Student: What surface does this minibinder cover?

Tutor: A patch of strands and neighbouring loops on single-stranded DNA-binding protein from Pseudomonadota, where hydrophobic side chains lie among charged ones. All structures and binding effects here are model predictions, not experimental findings.

Student: The target sequence is: MALTSLIQVLKVNEKRSGSKDGRAWEMQDAECVLLNDDGEMEQVGVLQLPKALMGDAAPVPGIYMGAFALQAGMRDRRINAILTALTPYTRGKAGPAAGASAAPKV

The starting binder is: SNSLEEYFERYLNDFRYVFRIVREQLGDNRRFIREAERILEEFEEEFRRKRAEIEAKGDEELSEEERREVRSIFQAALRKLLRLFQAALQ

Modelled complex:
Amino acid sequence: MALTSLIQVLKVNEKRSGSKDGRAWEMQDAECVLLNDDGEMEQVGVLQLPKALMGDAAPVPGIYMGAFALQAGMRDRRINAILTALTPYTRGKAGPAAGASAAPKV
Amino acid sequence: SNSLEEYFERYLNDFRYVFRIVREQLGDNRRFIREAERILEEFEEEFRRKRAEIEAKGDEELSEEERREVRSIFQAALRKLLRLFQAALQ
Repeated sequence: MALTSLIQVLKVNEKRSGSKDGRAWEMQDAECVLLNDDGEMEQVGVLQLPKALMGDAAPVPGIYMGAFALQAGMRDRRINAILTALTPYTRGKAGPAAGASAAPKV
Repeated sequence: SNSLEEYFERYLNDFRYVFRIVREQLGDNRRFIREAERILEEFEEEFRRKRAEIEAKGDEELSEEERREVRSIFQAALRKLLRLFQAALQ
């Protein structure tokens, strides 16, 4: 089962791109709040968007369920949580506990 | 873990950071901007009162209960601000 967290996207920052050593690179991140209605893990942070969610596919501000995969860094072998999907989350009345996963470790 | 002042300042800085982003995103929506400002003012006042209460006890470190209380104040205010923002997006 994938790691998931409820995320409020506040703003998607401008995508940056360039070239280094003949390789194109691009980056785009979003200002977010990690949400947990249990009150344990509400944290302000910056979320790097995967390529599939950059540019025109970038999320609009709103509430999402974020799915994450664990990956080891190529150079430093640090295990990181990498965002793989954002699914719009509709909260009309009840808190996220009904649909939320366990709070992520931060 | 840090001094009492540093502990409160971290939450204040996080809240003010979110407030700045939300205010920017609200554009010229004066009703929502005014309400966001009220939420900020109330949060800062409540935080100031809680800090004074804890300082009066003379404790060097926050107890677990005190940490929960401070976090709860932050979370309640942040939730109000985020709900306001979500309402503004509709």

How do they meet?

Tutor: On binder helix 1, Val18 and Ile21 touch target Leu10, Tyr17 hydrogen-bonds to target Glu31, and Glu24 pairs with target Lys11. On helix 3, Leu82 rests against target Gln8 and Val33, and Phe85 against target Leu10 and Pro61. Each trial swaps binder residues in the best design so far, the reference.

Student: Does Leu82 to Gln make the binder stick better?

Tutor: No, predicted binding is far worse. Leucine covers target Gln8 and Val33, whereas with glutamine the binder has no reliable placement. The site probably needs a nonpolar side chain.

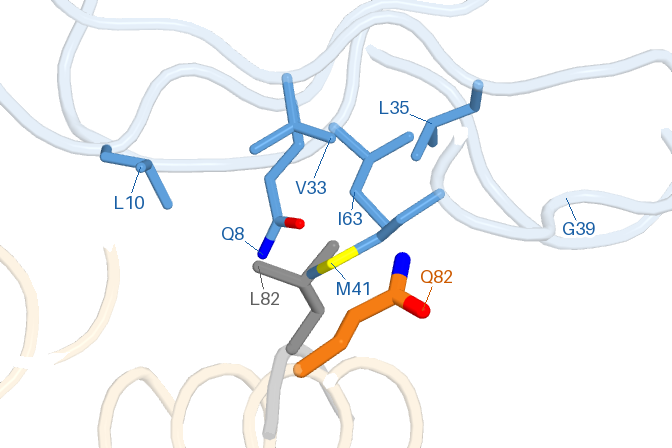
Leu82 to Gln, with the old side chain gray, the new one orange, and target residues including Gln8 and Val33 blue. The close-ups each come from a single predicted structure, whose polar contacts are dashed; only those that persist from model to model count as bonds in the text.

Student: Does Arg83 to Asp undermine what the reference does well?

Tutor: No, it is predicted to build on it, and Asp83 is kept. Neither side chain at this helix 3 position touches the target consistently, so contacts don't explain the gain.

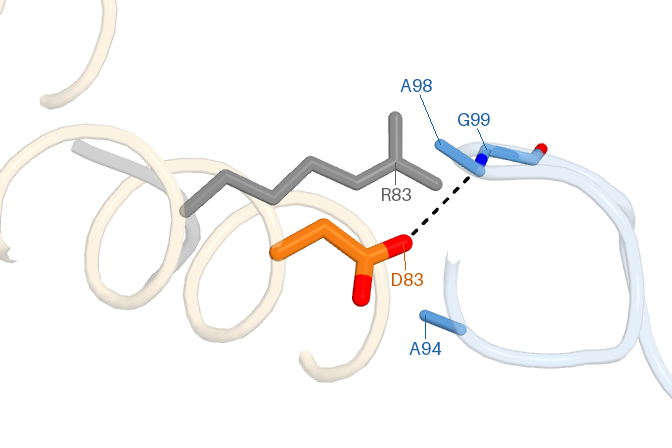
Arg83 to Asp, with target Ala94, Ala98 and Gly99.

Student: Evaluate Gln75 to Ile with Leu89 to Phe: better, worse or equivalent?

Tutor: A worse binder, by prediction. On helix 3, position 75 trades a hydrogen bond to target Met41's backbone for contact with target Gly39. Phe89 meets target Pro61 as leucine does, while binder Val18 loses target Leu10. The missing bond may matter, but neither swap is tested alone.

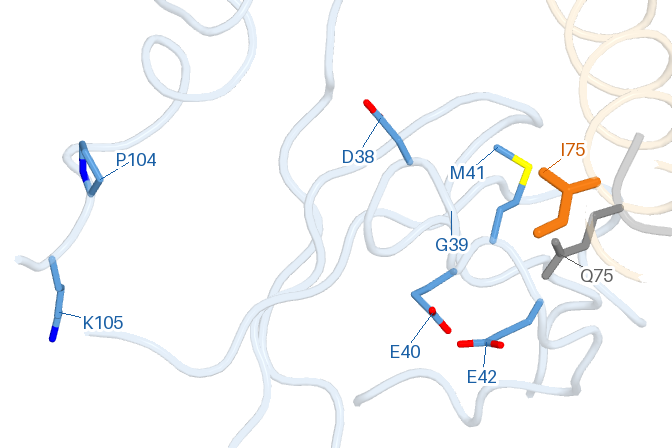
Gln75 to Ile, with target Gly39, Glu40 and Met41.

Student: How does Phe85 to Val change binding?

Tutor: It erodes modelled binding severely. The ring spans target Leu10 and Pro61, and with valine no dependable complex emerges. Valine is presumably too short for that space.

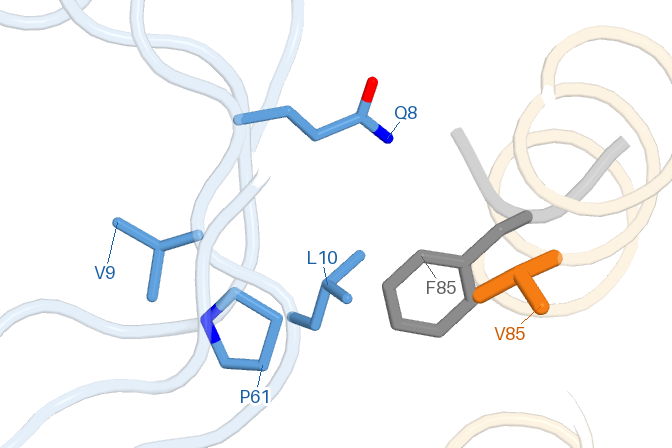
Phe85 to Val, with target Leu10 and Pro61.

Student: Does Leu82 to Glu improve the grip?

Tutor: No, the computed grip is much weaker. Leucine lies against target Gln8, Val33 and Met41, and glutamate leaves the binder's position uncertain. Burying a charge there is probably costly.

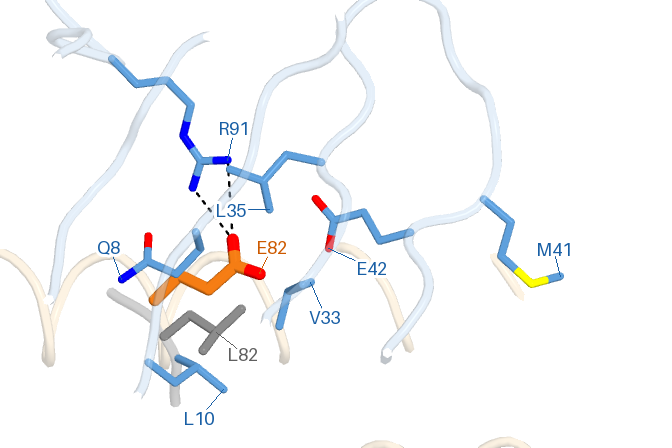
Leu82 to Glu, with target Gln8, Val33 and Met41.

Student: Do Asp14 to Ser and Ile21 to Met undermine the reference?

Tutor: Yes, heavily, the prediction says. On helix 1, Asp14 touches target Val44, and Ile21 fits among target Leu10, Lys11 and Glu31. The variant cannot be placed reliably, and either swap could be responsible.

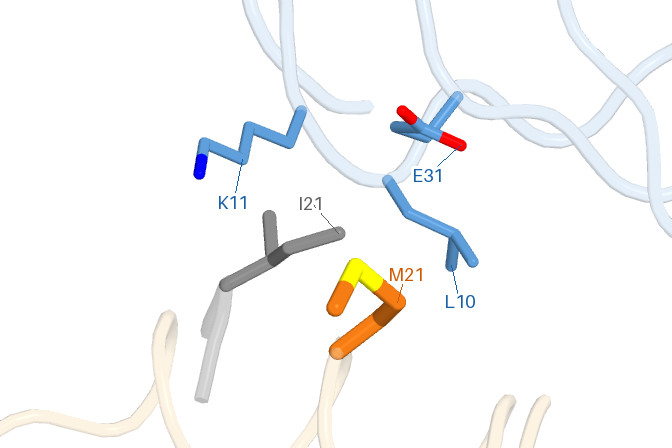
Ile21 to Met, with target Leu10, Lys11 and Glu31.

Student: Is Phe74 to Trp with Phe85 to Tyr better, worse or equivalent?

Tutor: A better predicted binder, and both swaps join the reference. On helix 3, Trp74 reaches target Met41, where phenylalanine has no lasting contact. Tyr85 stays against target Leu10 and hydrogen-bonds to its backbone, as the added hydroxyl allows. The binder also shifts: its Arg71 bonds to target Glu42's backbone, while its Tyr17 and Gln86 leave target Val44 and Ile63, respectively. The credit belongs to the pair.

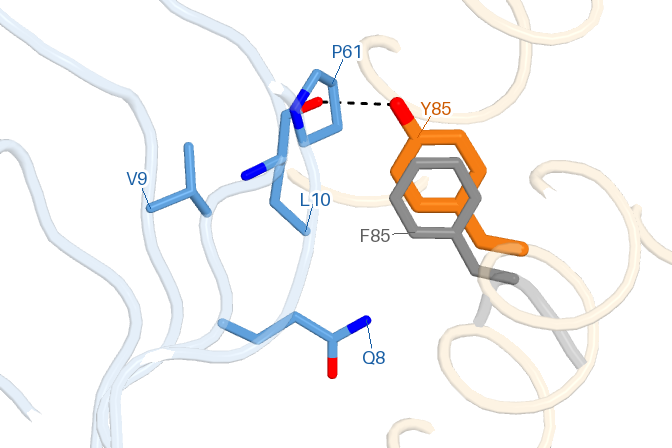
Phe85 to Tyr, with target Val9, Leu10 and Pro61.

Student: Briefly, what does Leu82 to Phe do to binding?

Tutor: It sharply erodes predicted binding. The ring keeps target Gln8 and Met41 but exchanges target Val33 for Leu10, and binder Arg79 loses target Met41. Being hydrophobic seems insufficient when the side chain is this bulky.

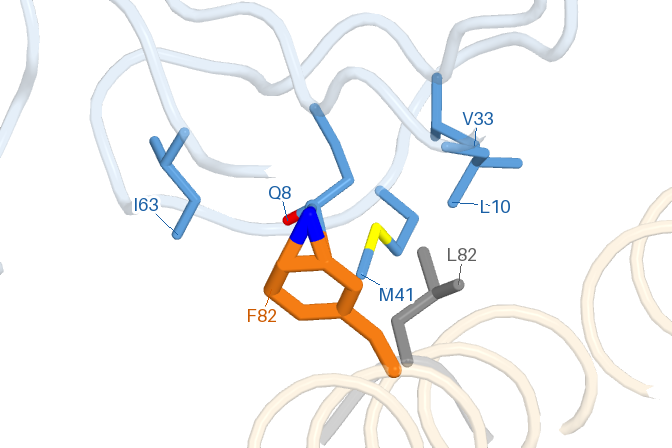
Leu82 to Phe, with target Gln8, Leu10, Val33 and Met41.

Student: Do Trp74 to Lys and Gln86 to Tyr make it stick better?

Tutor: No, binding is expected to worsen. On helix 3, Gln86 only grazes the target, while tyrosine settles against target Gln8, Pro61, Gly62 and Ile63 and bonds to target Val9's backbone. However, Lys74 gives up target Met41 and merely brushes target Glu42, and binder Arg71 loses its backbone bond. The losses may outweigh the gains.

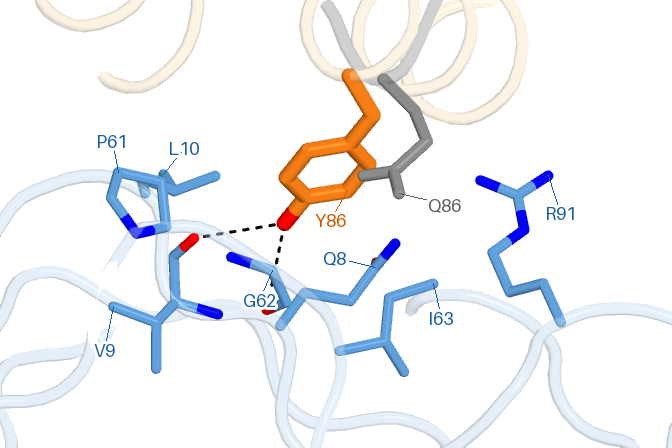
Gln86 to Tyr, with target Gln8, Val9, Pro61 and Ile63.

Student: Do Ile21 to Val and Gln75 to Leu undercut the reference?

Tutor: Yes, modelled binding falls steeply. Ile21 contacts target Leu10, Lys11 and Glu31, and Gln75 bonds to target Met41's backbone, but the variant finds no convincing fit. Valine is shorter and leucine's side chain cannot hydrogen-bond, so both could contribute.

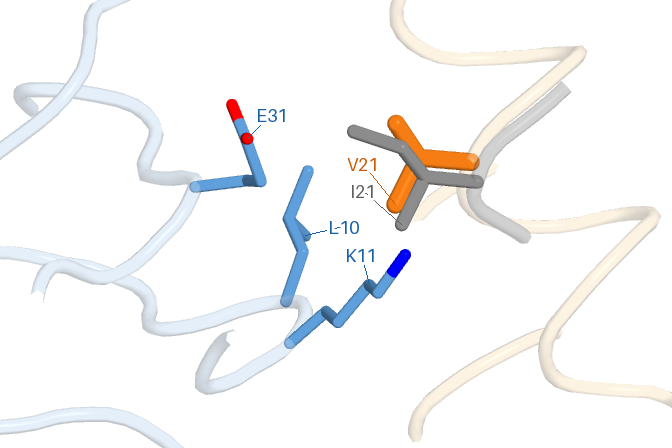
Ile21 to Val, with target Leu10, Lys11 and Glu31.

Student: Evaluate Trp74 to Leu: better, worse or equivalent?

Tutor: Worse, as computed. Tryptophan leans on target Met41, while leucine holds no steady contact. This suggests that the large ring's reach matters.

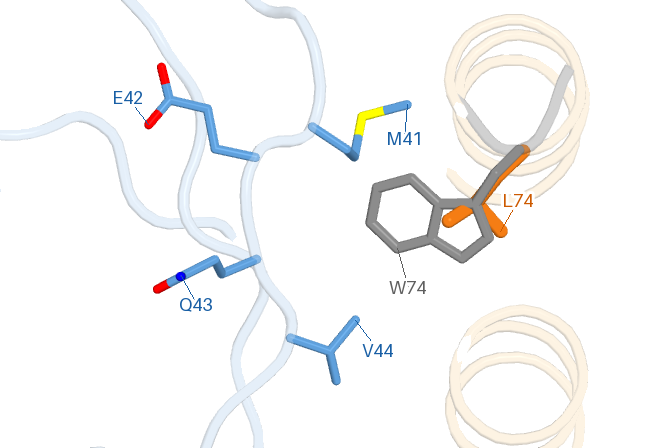
Trp74 to Leu, with target Met41 and Glu42.

Student: How does Arg79 to Val affect binding?

Tutor: It greatly erodes predicted binding. Both side chains touch target Met41 from helix 3, so the contacts leave this drop unexplained.

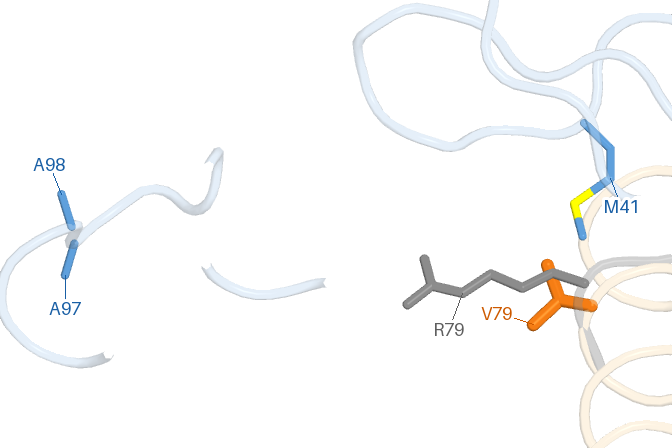
Arg79 to Val, with target Met41, Ala97 and Ala98.

Student: Do Arg71 to Tyr and Arg79 to Glu tighten binding?

Tutor: No, they are predicted to weaken it. Tyr71 touches target Met41 and keeps the bond to target Glu42's backbone, but forfeits arginine's salt bridge to that residue. Glu79 leaves target Met41 and pairs with target Arg91, yet sits near the negative target Glu42. Binder Gln75 also loses its backbone bond. A poorer charge match is a plausible cause.

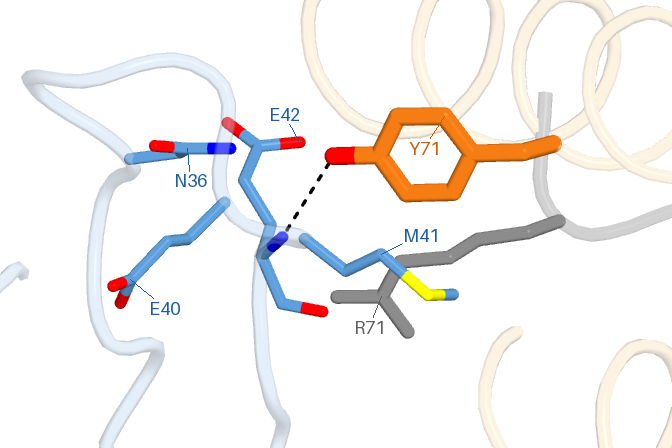
Arg71 to Tyr, with target Met41 and Glu42.

Student: Does Leu84 to Ala undermine the reference?

Tutor: No, in the model it builds on it, and Ala84 carries forward. Neither residue has steady target contact from this helix 3 position. Elsewhere, binder Tyr17, Leu78 and Leu82 gain target Val44, Val33 and Leu10, respectively, perhaps because the helices settle differently.

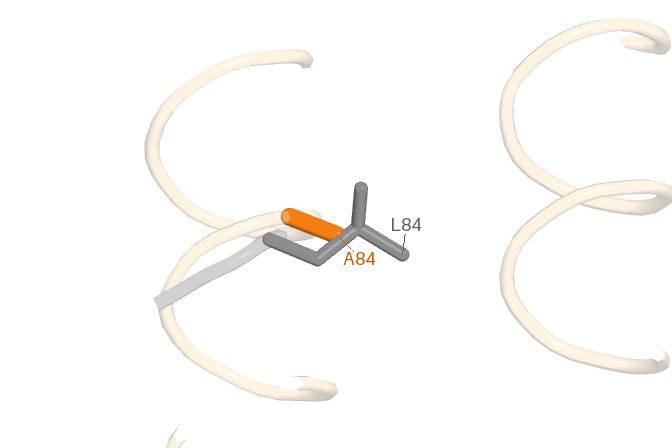
Leu84 to Ala, with no target residue close enough to draw.

Student: Is Ile21 to Asp better, worse or equivalent?

Tutor: A far worse binder, by prediction. Isoleucine nestles among target Leu10, Lys11 and Glu31, and aspartate leaves no trustworthy arrangement. It offers less nonpolar surface and may repel target Glu31.

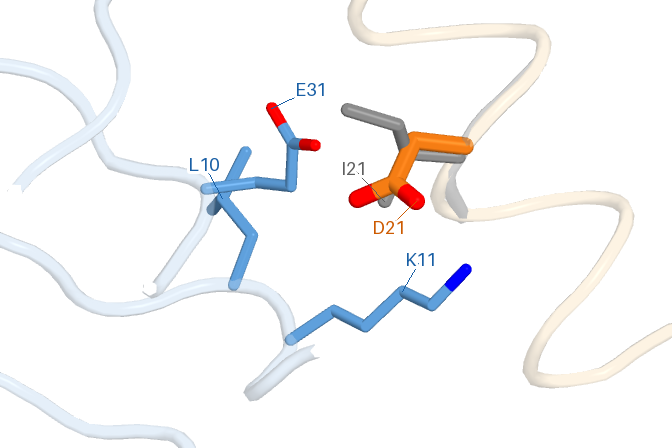
Ile21 to Asp, laid onto the earlier design's pose, with target Leu10, Lys11 and Glu31.

Student: What does Arg30 to Pro do to binding?

Tutor: It leaves predicted binding about as is, so the reference keeps Arg30. Neither residue engages the target steadily from helix 2. Binder Arg71 gains packing against target Glu42, while binder Ile21 loses target Leu10.

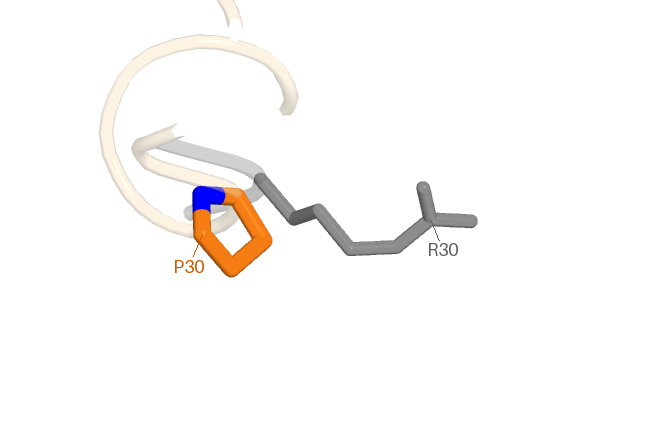
Arg30 to Pro, with no target residue near enough to show.

Student: Does Leu82 to Val make the binder stick better?

Tutor: Yes, it improves computed binding and is kept. Valine retains target Gln8, Leu10 and Met41 but releases target Val33. Binder Arg79 now hydrogen-bonds to target Gln8 in place of binder Gln86. A compact nonpolar side chain may let the helix sit more comfortably.

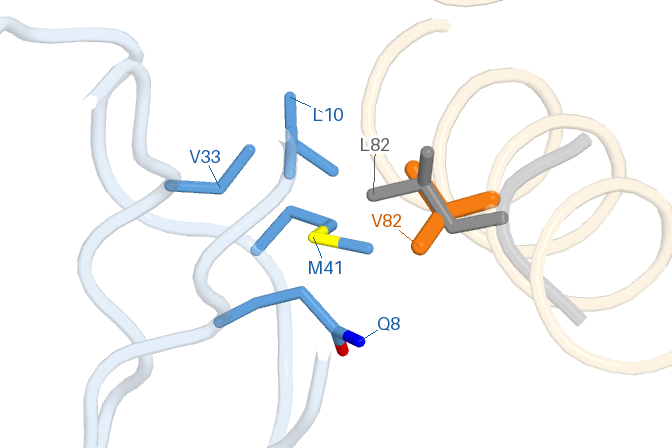
Leu82 to Val, with target Gln8, Leu10, Val33 and Met41.

Student: Which design is best overall?

Tutor: The one combining Phe74 to Trp, Leu82 to Val, Arg83 to Asp, Leu84 to Ala and Phe85 to Tyr. It is predicted to bind far better than the start, with a confidently modelled interface.

Its sequence is: SNSLEEYFERYLNDFRYVFRIVREQLGDNRRFIREAERILEEFEEEFRRKRAEIEAKGDEELSEEERREVRSIWQAALRKLVDAYQAALQ

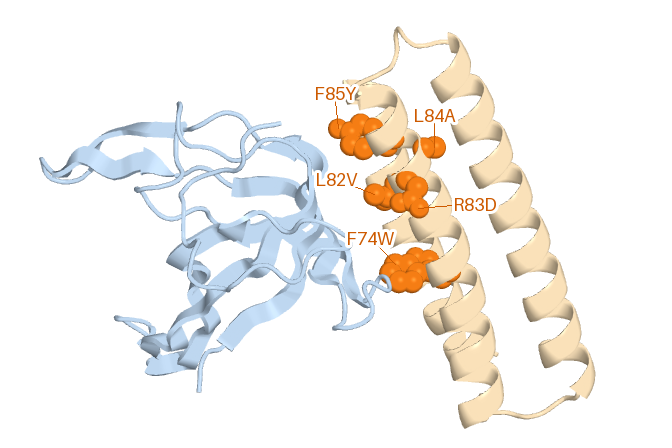
The final complex, with the target pale blue, the binder pale orange, and side chains that differ from the start as orange spheres.

Student: What does this target want from a binder?

Tutor: The predictions favor two helices covering target Leu10, Val33, Met41 and Val44, with polar bonds around them. On binder helix 1, that means nonpolar Val18 and Ile21, with Tyr17 bonding to target Glu31 and Glu24 pairing with target Lys11.

On helix 3, they favor a compact hydrophobic residue at 82, a large ring at 74 and an aromatic at 85, where tyrosine can also bond to the target backbone. Binder Leu78 adds packing, while Arg71, Gln75 and Arg79 bond to the backbone of target Glu42, Met41 and Gly39. Binder Asp83 and Ala84 are favored without steady contact.

The predictions argue against polarity or bulk at 82, aspartate at 21, and smaller aliphatic side chains at 74, 79 or 85.